# Shaping a nanobody against a Pyramidobacter HTH protein

The target, an HTH cro/C1-type domain-containing protein from Pyramidobacter (possibly a single domain of it): MLTVVRFERLRRDVSVKDLAARTGVDAGRYRNFERGDKYRKLNDAELEGVAKCLSIPREMFADAKGAPRMMA

The starting binder, a nanobody: EVQLQASGGGFVQPGGSLRLSCAASGALSSSAYIGWFRQAPGKEREFVSAIEWRGGGTHYYADSVKGRFTISRDNSKNTVYLQMNSLRAEDTATYYCAWITLTPSLRYEIYWGQGTQVTVSS

Backbone model:
């Protein structure tokens, strides 16, 4: 299924490699997060980094517990 | 409400091509995205491609289809197309047209069209 963060990354033509490099978030951790596994979470610093990289509020793509929001 | 009519599925040999169409009608927001997802038996529905409904026509592809699939739109017909070239057995799936909108509360909503079957087999 498609997460909000994955859609936002794709529509900005940002690769996972580039996002990881720009944010310092581990690429594997980010991939698991954007895949939408409900048990995969990012911490506050990671979420803020991704939010800044993609220029969107963290609440748009993550819930209060740091889990990824789904498109559908 | 938006209505989506997908067509163009069929049977094709590996290496072949198909073109899917999705005609949209009803309440068509100019700030929407329209695109394609697919679902193979026993798998989750996955993103394939999307394009801005209006504006600059920015478009995106899943890694698995880049270079082989091309999304386009014809604004005069309110229709989006997915040209699928170099088809492989793993492209076999039901393909769904999707209308994607962002609410003022920054939540995405998706309206799904009916599926059209694509089967790639020898």
């Amino acid at each position: 299924m498609l997460t909000v963060v994955r859609f936002e990354r794709l529509r900005r033509d940002v690769s996972v490699k580039d996002l990881a490099a720009r944010t310092g978030v581990d690429a594997g951790r980010y991939r698991n997060f954007e895949r939408g596994d409900k048990y995969r979470k990012l911490n506050d610093a990671e979420l803020e980094g991704v939010a800044k990289c993609l220029s969107i509020p963290r609440e748009m793509f993550a819930d209060a517990k740091g889990a990824p929001r789904m498109m559908a | 409400e938006v209505q989506l009519q997908a067509s163009g599925g069929g049977f094709v040999q590996p290496g072949g091509s198909l073109r899917l169409s999705c005609a949209a009608s009803g309440a068509l927001s100019s700030s929407a995205y329209i695109g394609w997802f697919r679902q193979a038996p026993g798998k989750e529905r996955e993103f394939v491609s999307a394009i801005e409904w209006r504006g600059g026509g920015t478009h995106y592809y899943a890694d698995s289809v880049k270079g082989r699939f091309t999304i386009s739109r014809d604004n005069s017909k309110n229709t989006v197309y997915l040209q699928m070239n170099s088809l492989r057995a793993e492209d076999t799936a039901t393909y769904y047209c999707a209308w994607i909108t962002l609410t003022p509360s920054l939540r995405y909503e998706i309206y799904w069209g009916q599926g059209t079957q694509v089967t790639v087999s020898s």

The site combines the target's helical residues V4, R6, F7, E8, L10, R11 and M60 with its loop residues M1, L2, P57, R69, M71 and A72. The nanobody, numbered sequentially rather than by an antibody scheme, meets it with CDR1, CDR3 and the framework, where F37, F47 and Y60 cover the target's L2, L10 and R11.

All structures and binding outcomes here are computed, not measured. Each round alters the template, meaning the best design so far, and is compared with it.

## Around the target's F7 and E8

Problem: Does Y to W at position 33, in CDR1, leave the binder's predicted affinity intact?

Solution: It actually increases it. Y33 packs on the target's F7 and hydrogen-bonds to its R11, while W33 gives up that bond and packs on both. The broader ring probably suits a phenyl ring and an arginine side by side. W33 enters the template.

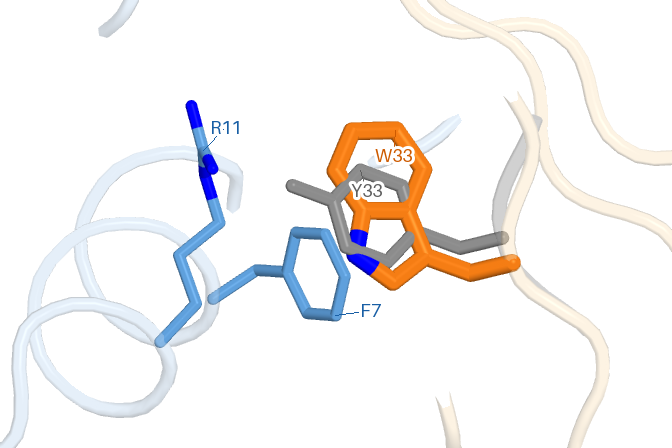
Y to W at position 33, with the old side chain gray, the new one orange and the target's F7 and R11 blue. These views use one predicted model apiece and draw its polar contacts as dashes; some don't hold up in repeat predictions, and the text doesn't count them.

Problem: Which direction does predicted affinity move with Y to R at position 108, in CDR3?

Solution: Sharply downward. Y108 nestles among the target's V4, F7, E8, M60 and M71 and hydrogen-bonds to E8. With arginine, the binder docks differently, forming salt bridges to the target's E48 and E59. These apparently cannot replace a well-seated ring, and Y108 stays.

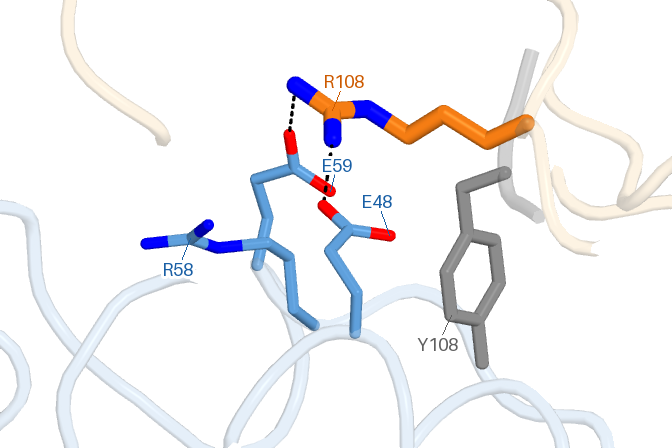
Y to R at position 108 near the target's E48, R58 and E59, with the template laid onto the variant's pose.

Problem: How would Y to E at position 108 change the modelled interaction?

Solution: It would weaken it greatly, leaving no reliable pose. Glutamate removes the ring and would bring a negative charge into mostly nonpolar surroundings, close to the target's own E8. The template is unchanged.

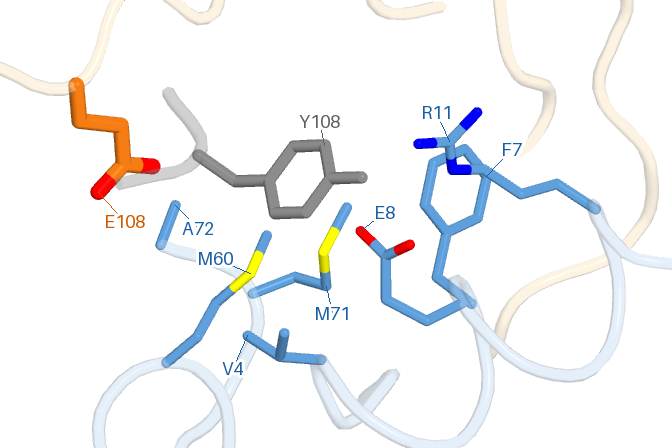
Y to E at position 108, laid onto the template's pose near the target's F7, E8 and R11.

## The patch at the target's P57 and M60

Problem: What is the net effect on predicted binding of L to S at position 102, in CDR3?

Solution: A large net loss. L102 rests on the target's M60, whereas serine only grazes the target's S55 in a shifted pose. The binder's L106 also loses M60, suggesting that the two leucines hold this greasy patch together. L102 stays.

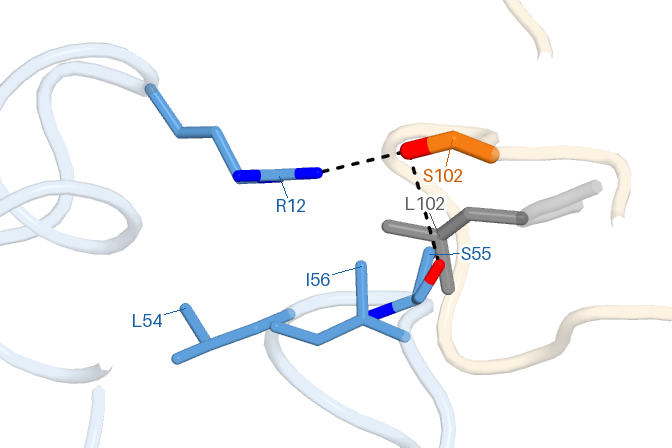
L to S at position 102 near the target's L54, S55 and I56, with the template laid onto the variant's pose.

Problem: What is the predicted effect on binding of L to W at position 106, in CDR3?

Solution: Negative. Leucine touches both P57 and M60 of the target, but tryptophan keeps only M60. A large flat ring seems to fit here less well than a compact branched chain, so L106 stays.

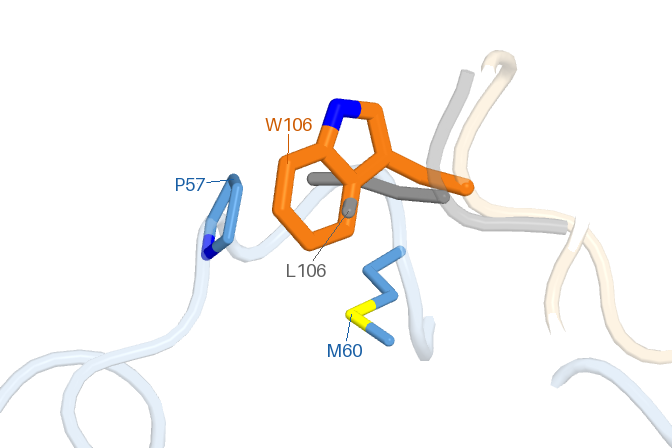
L to W at position 106, beside the target's P57 and M60.

## CDR2 and the CDR3 contacts

Problem: Do W to F at position 53 and T to S at position 58, made together in CDR2, leave predicted affinity intact?

Solution: They raise it. Neither position holds a steady contact with the target, before or after. Elsewhere, the binder's Y60 gains packing on the target's F7, and Y108 gains a hydrogen bond to the target's R11 while losing touch with its M60. The effect may be indirect, and neither substitution can be credited alone. Both enter the template.

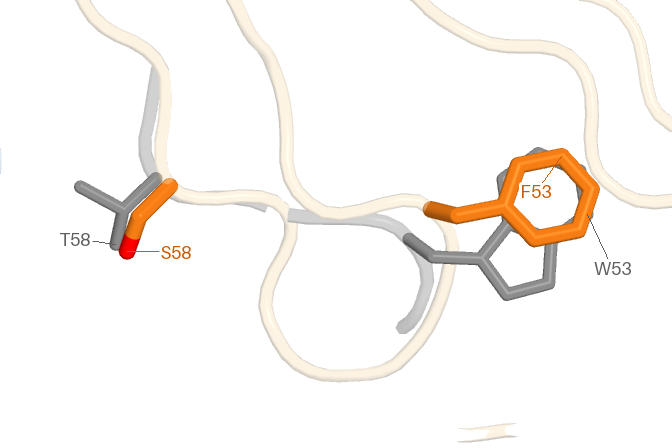
W to F at position 53 and T to S at position 58, with no target residue close enough to draw.

Problem: Which way does predicted affinity move with Y to N at position 108?

Solution: Far downward, with no convincing pose. Y108 now hydrogen-bonds to both E8 and R11 of the target. Asparagine can make such bonds too, but probably lacks the reach, and it offers no ring for the target's V4, F7 and M71. Y108 stays.

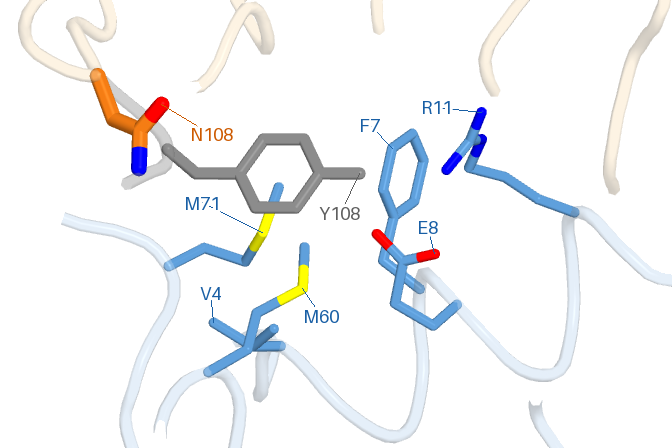
Y to N at position 108, laid onto the template's pose near the target's F7, E8 and R11.

Problem: How would I to W at position 110, in CDR3, change the modelled interaction?

Solution: It would weaken it. Isoleucine lies against M71 and A72 at the target's C-terminus. With tryptophan the binder adopts another pose, in which the ring meets the target's E59 instead. The original spot may be too tight for it, and the substitution is dropped.

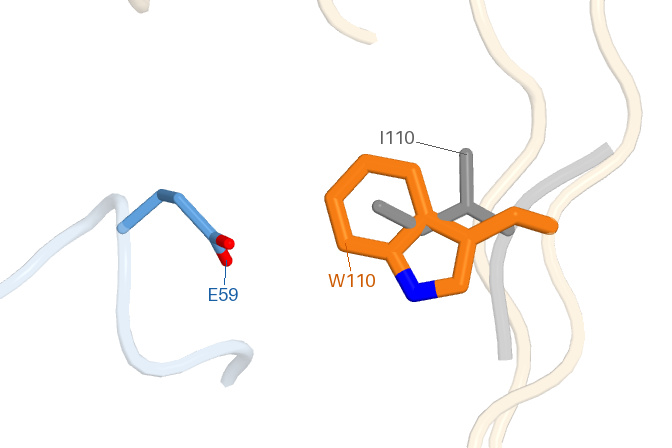
I to W at position 110 near the target's E59, with the template laid onto the variant's pose.

Problem: What is the net effect on predicted binding of L to D at position 106?

Solution: A heavy net loss, and no dependable pose emerges. The target's P57 and M60 suit leucine but offer a carboxylate nothing in exchange for the water it would shed, a likely reason for the drop. L106 stays.

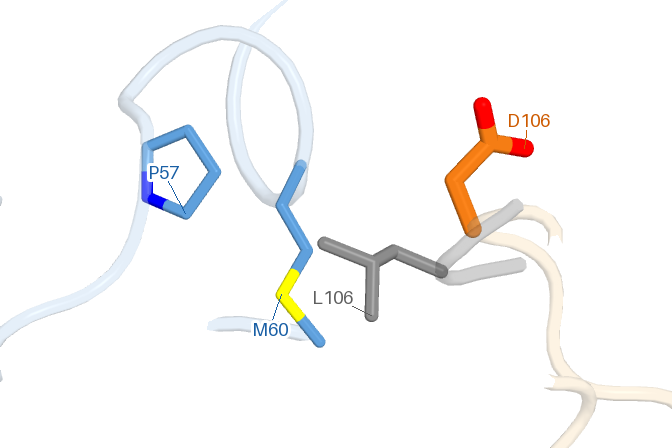
L to D at position 106, laid onto the template's pose by the target's P57 and M60.

Problem: What is the predicted effect on binding of Y to F at position 108?

Solution: Negative, and strongly so. The binder docks differently, with F108 against the target's A51, S55, I56 and P57. Only the hydroxyl has been removed, so its hydrogen bonds to the target's E8 and R11 appear to be needed along with the ring. Y108 stays.

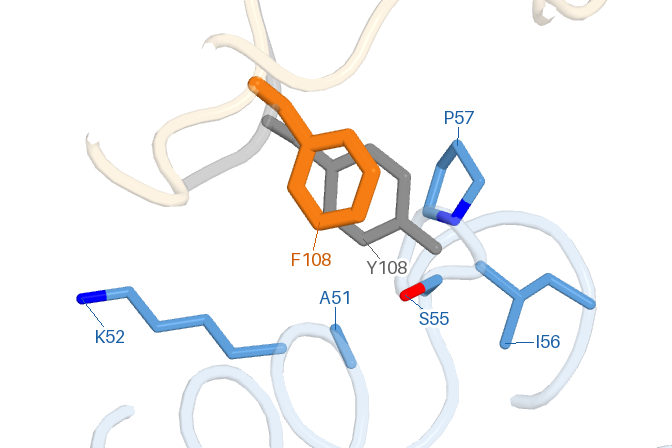
Y to F at position 108 near the target's A51, S55, I56 and P57, with the template laid onto the variant's pose.

Problem: Does I to L at position 110 leave predicted affinity intact?

Solution: It improves it. Both isomers pack on the target's M71 and A72, so the contacts do not explain the gain, though moving the branch away from the backbone may ease the fit. L110 enters the template.

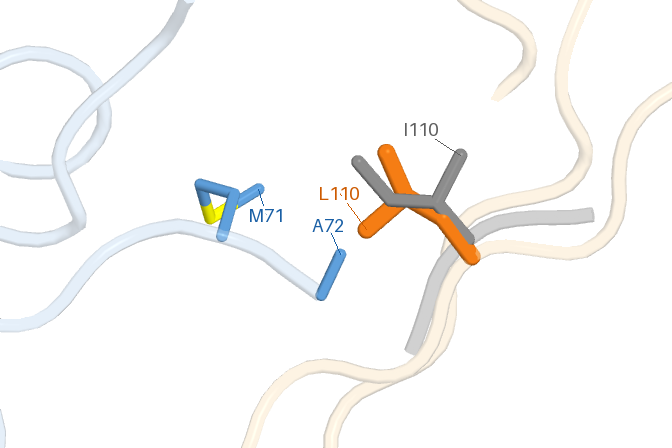
I to L at position 110, beside the target's M71 and A72.

## Beside the target's F7, M60 and C-terminal loop

Problem: Which direction does predicted affinity move with A to L at position 50, in CDR2?

Solution: Steeply downward. Alanine only brushes the target's F7, and leucine packs against it. However, the binder's F47 loses the target's L10, its Y60 loses F7, and its Y108 loses the hydrogen bond to the target's R11. The added bulk seems to wedge the surfaces apart, so A50 stays.

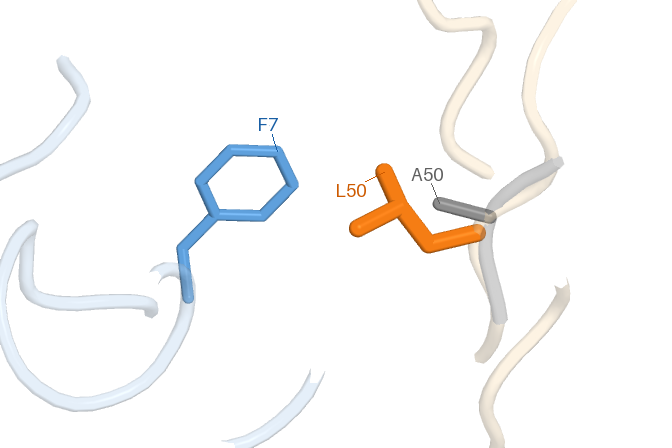
A to L at position 50, beside the target's F7.

Problem: How would R to D at position 107, in CDR3, change the modelled interaction?

Solution: It would weaken it severely. R107 sits near the target's R69, so reversing the charge might seem helpful. Yet the binder takes another pose, with D107 in a salt bridge to the target's K52. The contacts do not show why arginine does better, but it stays.

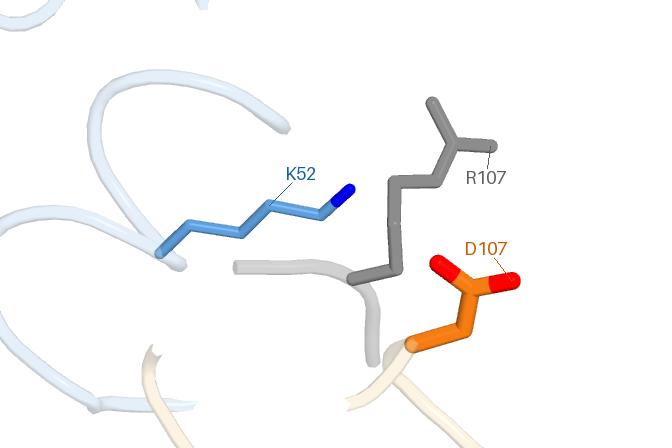
R to D at position 107 near the target's K52, with the template laid onto the variant's pose.

Problem: What is the net effect on predicted binding of L to D at position 110?

Solution: A large net loss, with no trustworthy pose. Aspartate branches like leucine, but its charge is presumably a poor match for the nonpolar side chains of the target's M71 and A72. L110 stays.

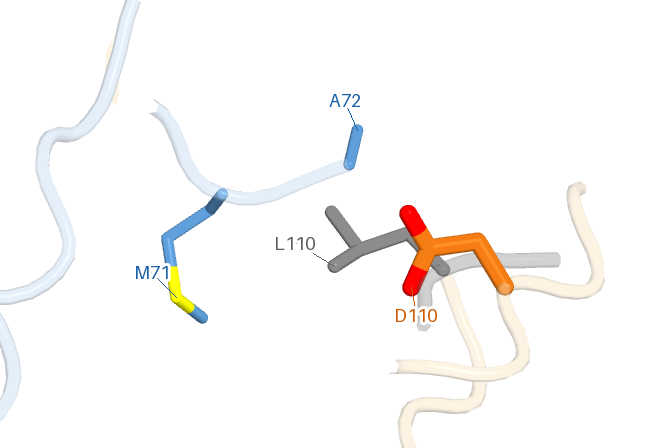
L to D at position 110, laid onto the template's pose by the target's M71 and A72.

Problem: What is the predicted effect on binding of A to V at position 50 together with L to W at position 102?

Solution: Negative, by a wide margin. V50 presses on the target's F7, which alanine only skims, and W102 meets the target's M60 as leucine does. Meanwhile the binder's Y60 loses F7, and its L106 loses the target's P57 and M60. Crowding is plausible at either position, but their shares cannot be separated. Neither is kept.

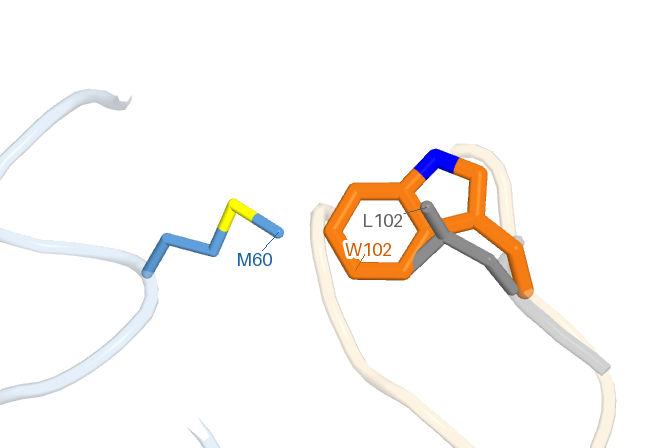
L to W at position 102, beside the target's M60.

Problem: Does L to G at position 110 leave predicted affinity intact?

Solution: No, it drops a long way. Leucine's packing on the target's M71 and A72 dwindles to a faint touch on A72, and the binder's Y108 loses its hydrogen bond to the target's R11. L110 may help steady the nearby tyrosine, and it stays.

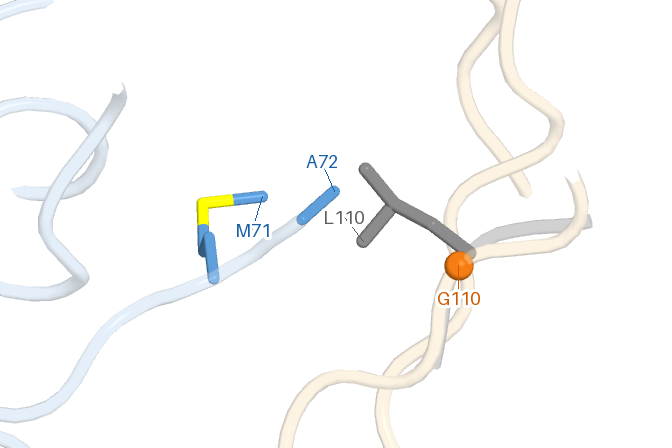
L to G at position 110, beside the target's M71 and A72.

Problem: Which way does predicted affinity move with L to N at position 110?

Solution: Sharply downward. Asparagine trades leucine's packing for a hydrogen bond to the backbone of the target's M71, and the binder's Y108 again lets go of the target's R11. The polar link seems a poor substitute for nonpolar contact. L110 stays.

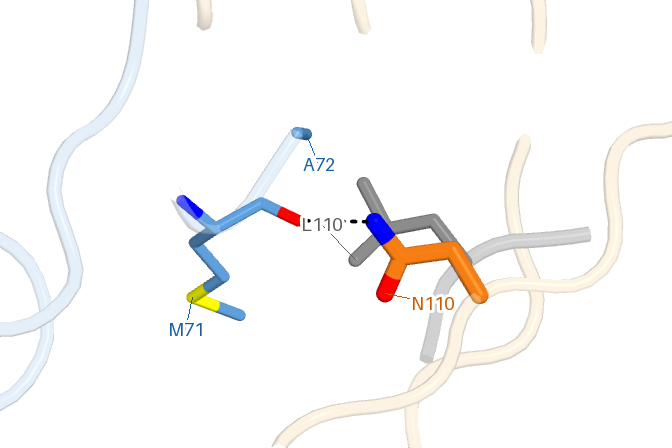
L to N at position 110, beside the target's M71 and A72.

Problem: How would Y to D at position 108 change the modelled interaction?

Solution: It would weaken it greatly, leaving no credible pose. In this template, Y108 again reaches the target's M60 as well as V4, F7, E8 and M71, and bonds to E8 and R11. Aspartate lacks the ring and the reach, and E8 may repel it. Y108 stays.

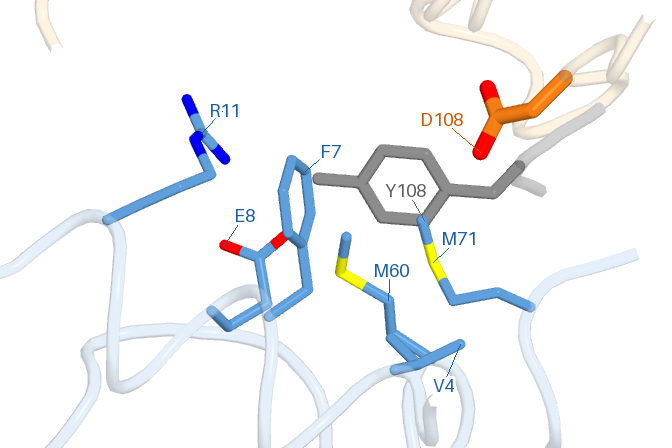
Y to D at position 108, laid onto the template's pose near the target's F7, E8, R11 and M60.

## What this target wants

The best design overall: EVQLQASGGGFVQPGGSLRLSCAASGALSSSAWIGWFRQAPGKEREFVSAIEFRGGGSHYYADSVKGRFTISRDNSKNTVYLQMNSLRAEDTATYYCAWITLTPSLRYELYWGQGTQVTVSS

It carries Y to W at position 33, W to F at 53, T to S at 58 and I to L at 110. It is predicted to bind far better than the start, with a confidently modelled interface.

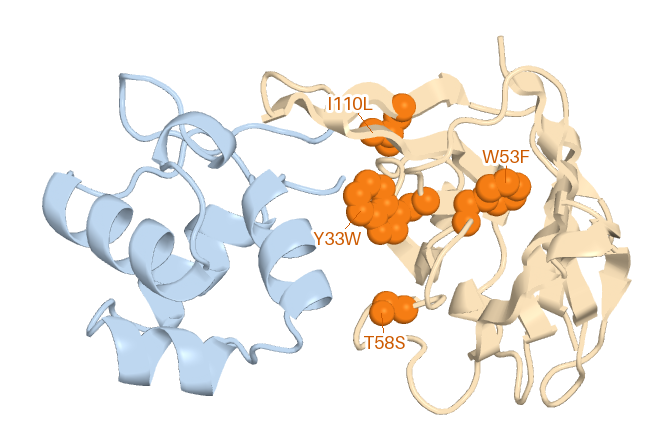
The whole final complex, with the target pale blue, the binder pale orange and the side chains that differ from the start as orange spheres.

Above all, the predictions favor tyrosine at binder position 108, packing among the target's V4, F7, M60 and M71 while hydrogen-bonding to E8 and R11. Around it, they favor tryptophan at 33 over the target's F7 and R11, leucines at 102 and 106 on the P57 and M60 patch, and leucine at 110 against M71 and A72. They also prefer a small alanine at 50, arginine over aspartate at 107, and F53 with S58 as a pair.

The framework's F37, F47 and Y60 supply aromatic cover for the target's L2, L10 and F7, while its E44 and R45 meet the target's M1, though none of these is varied here.

The predictions argue against replacing Y108, putting polar or charged side chains on the nonpolar patches, and adding bulk at 50, 106 or 110. A new contact is worth little here if it costs the neighbouring ones or displaces the binder.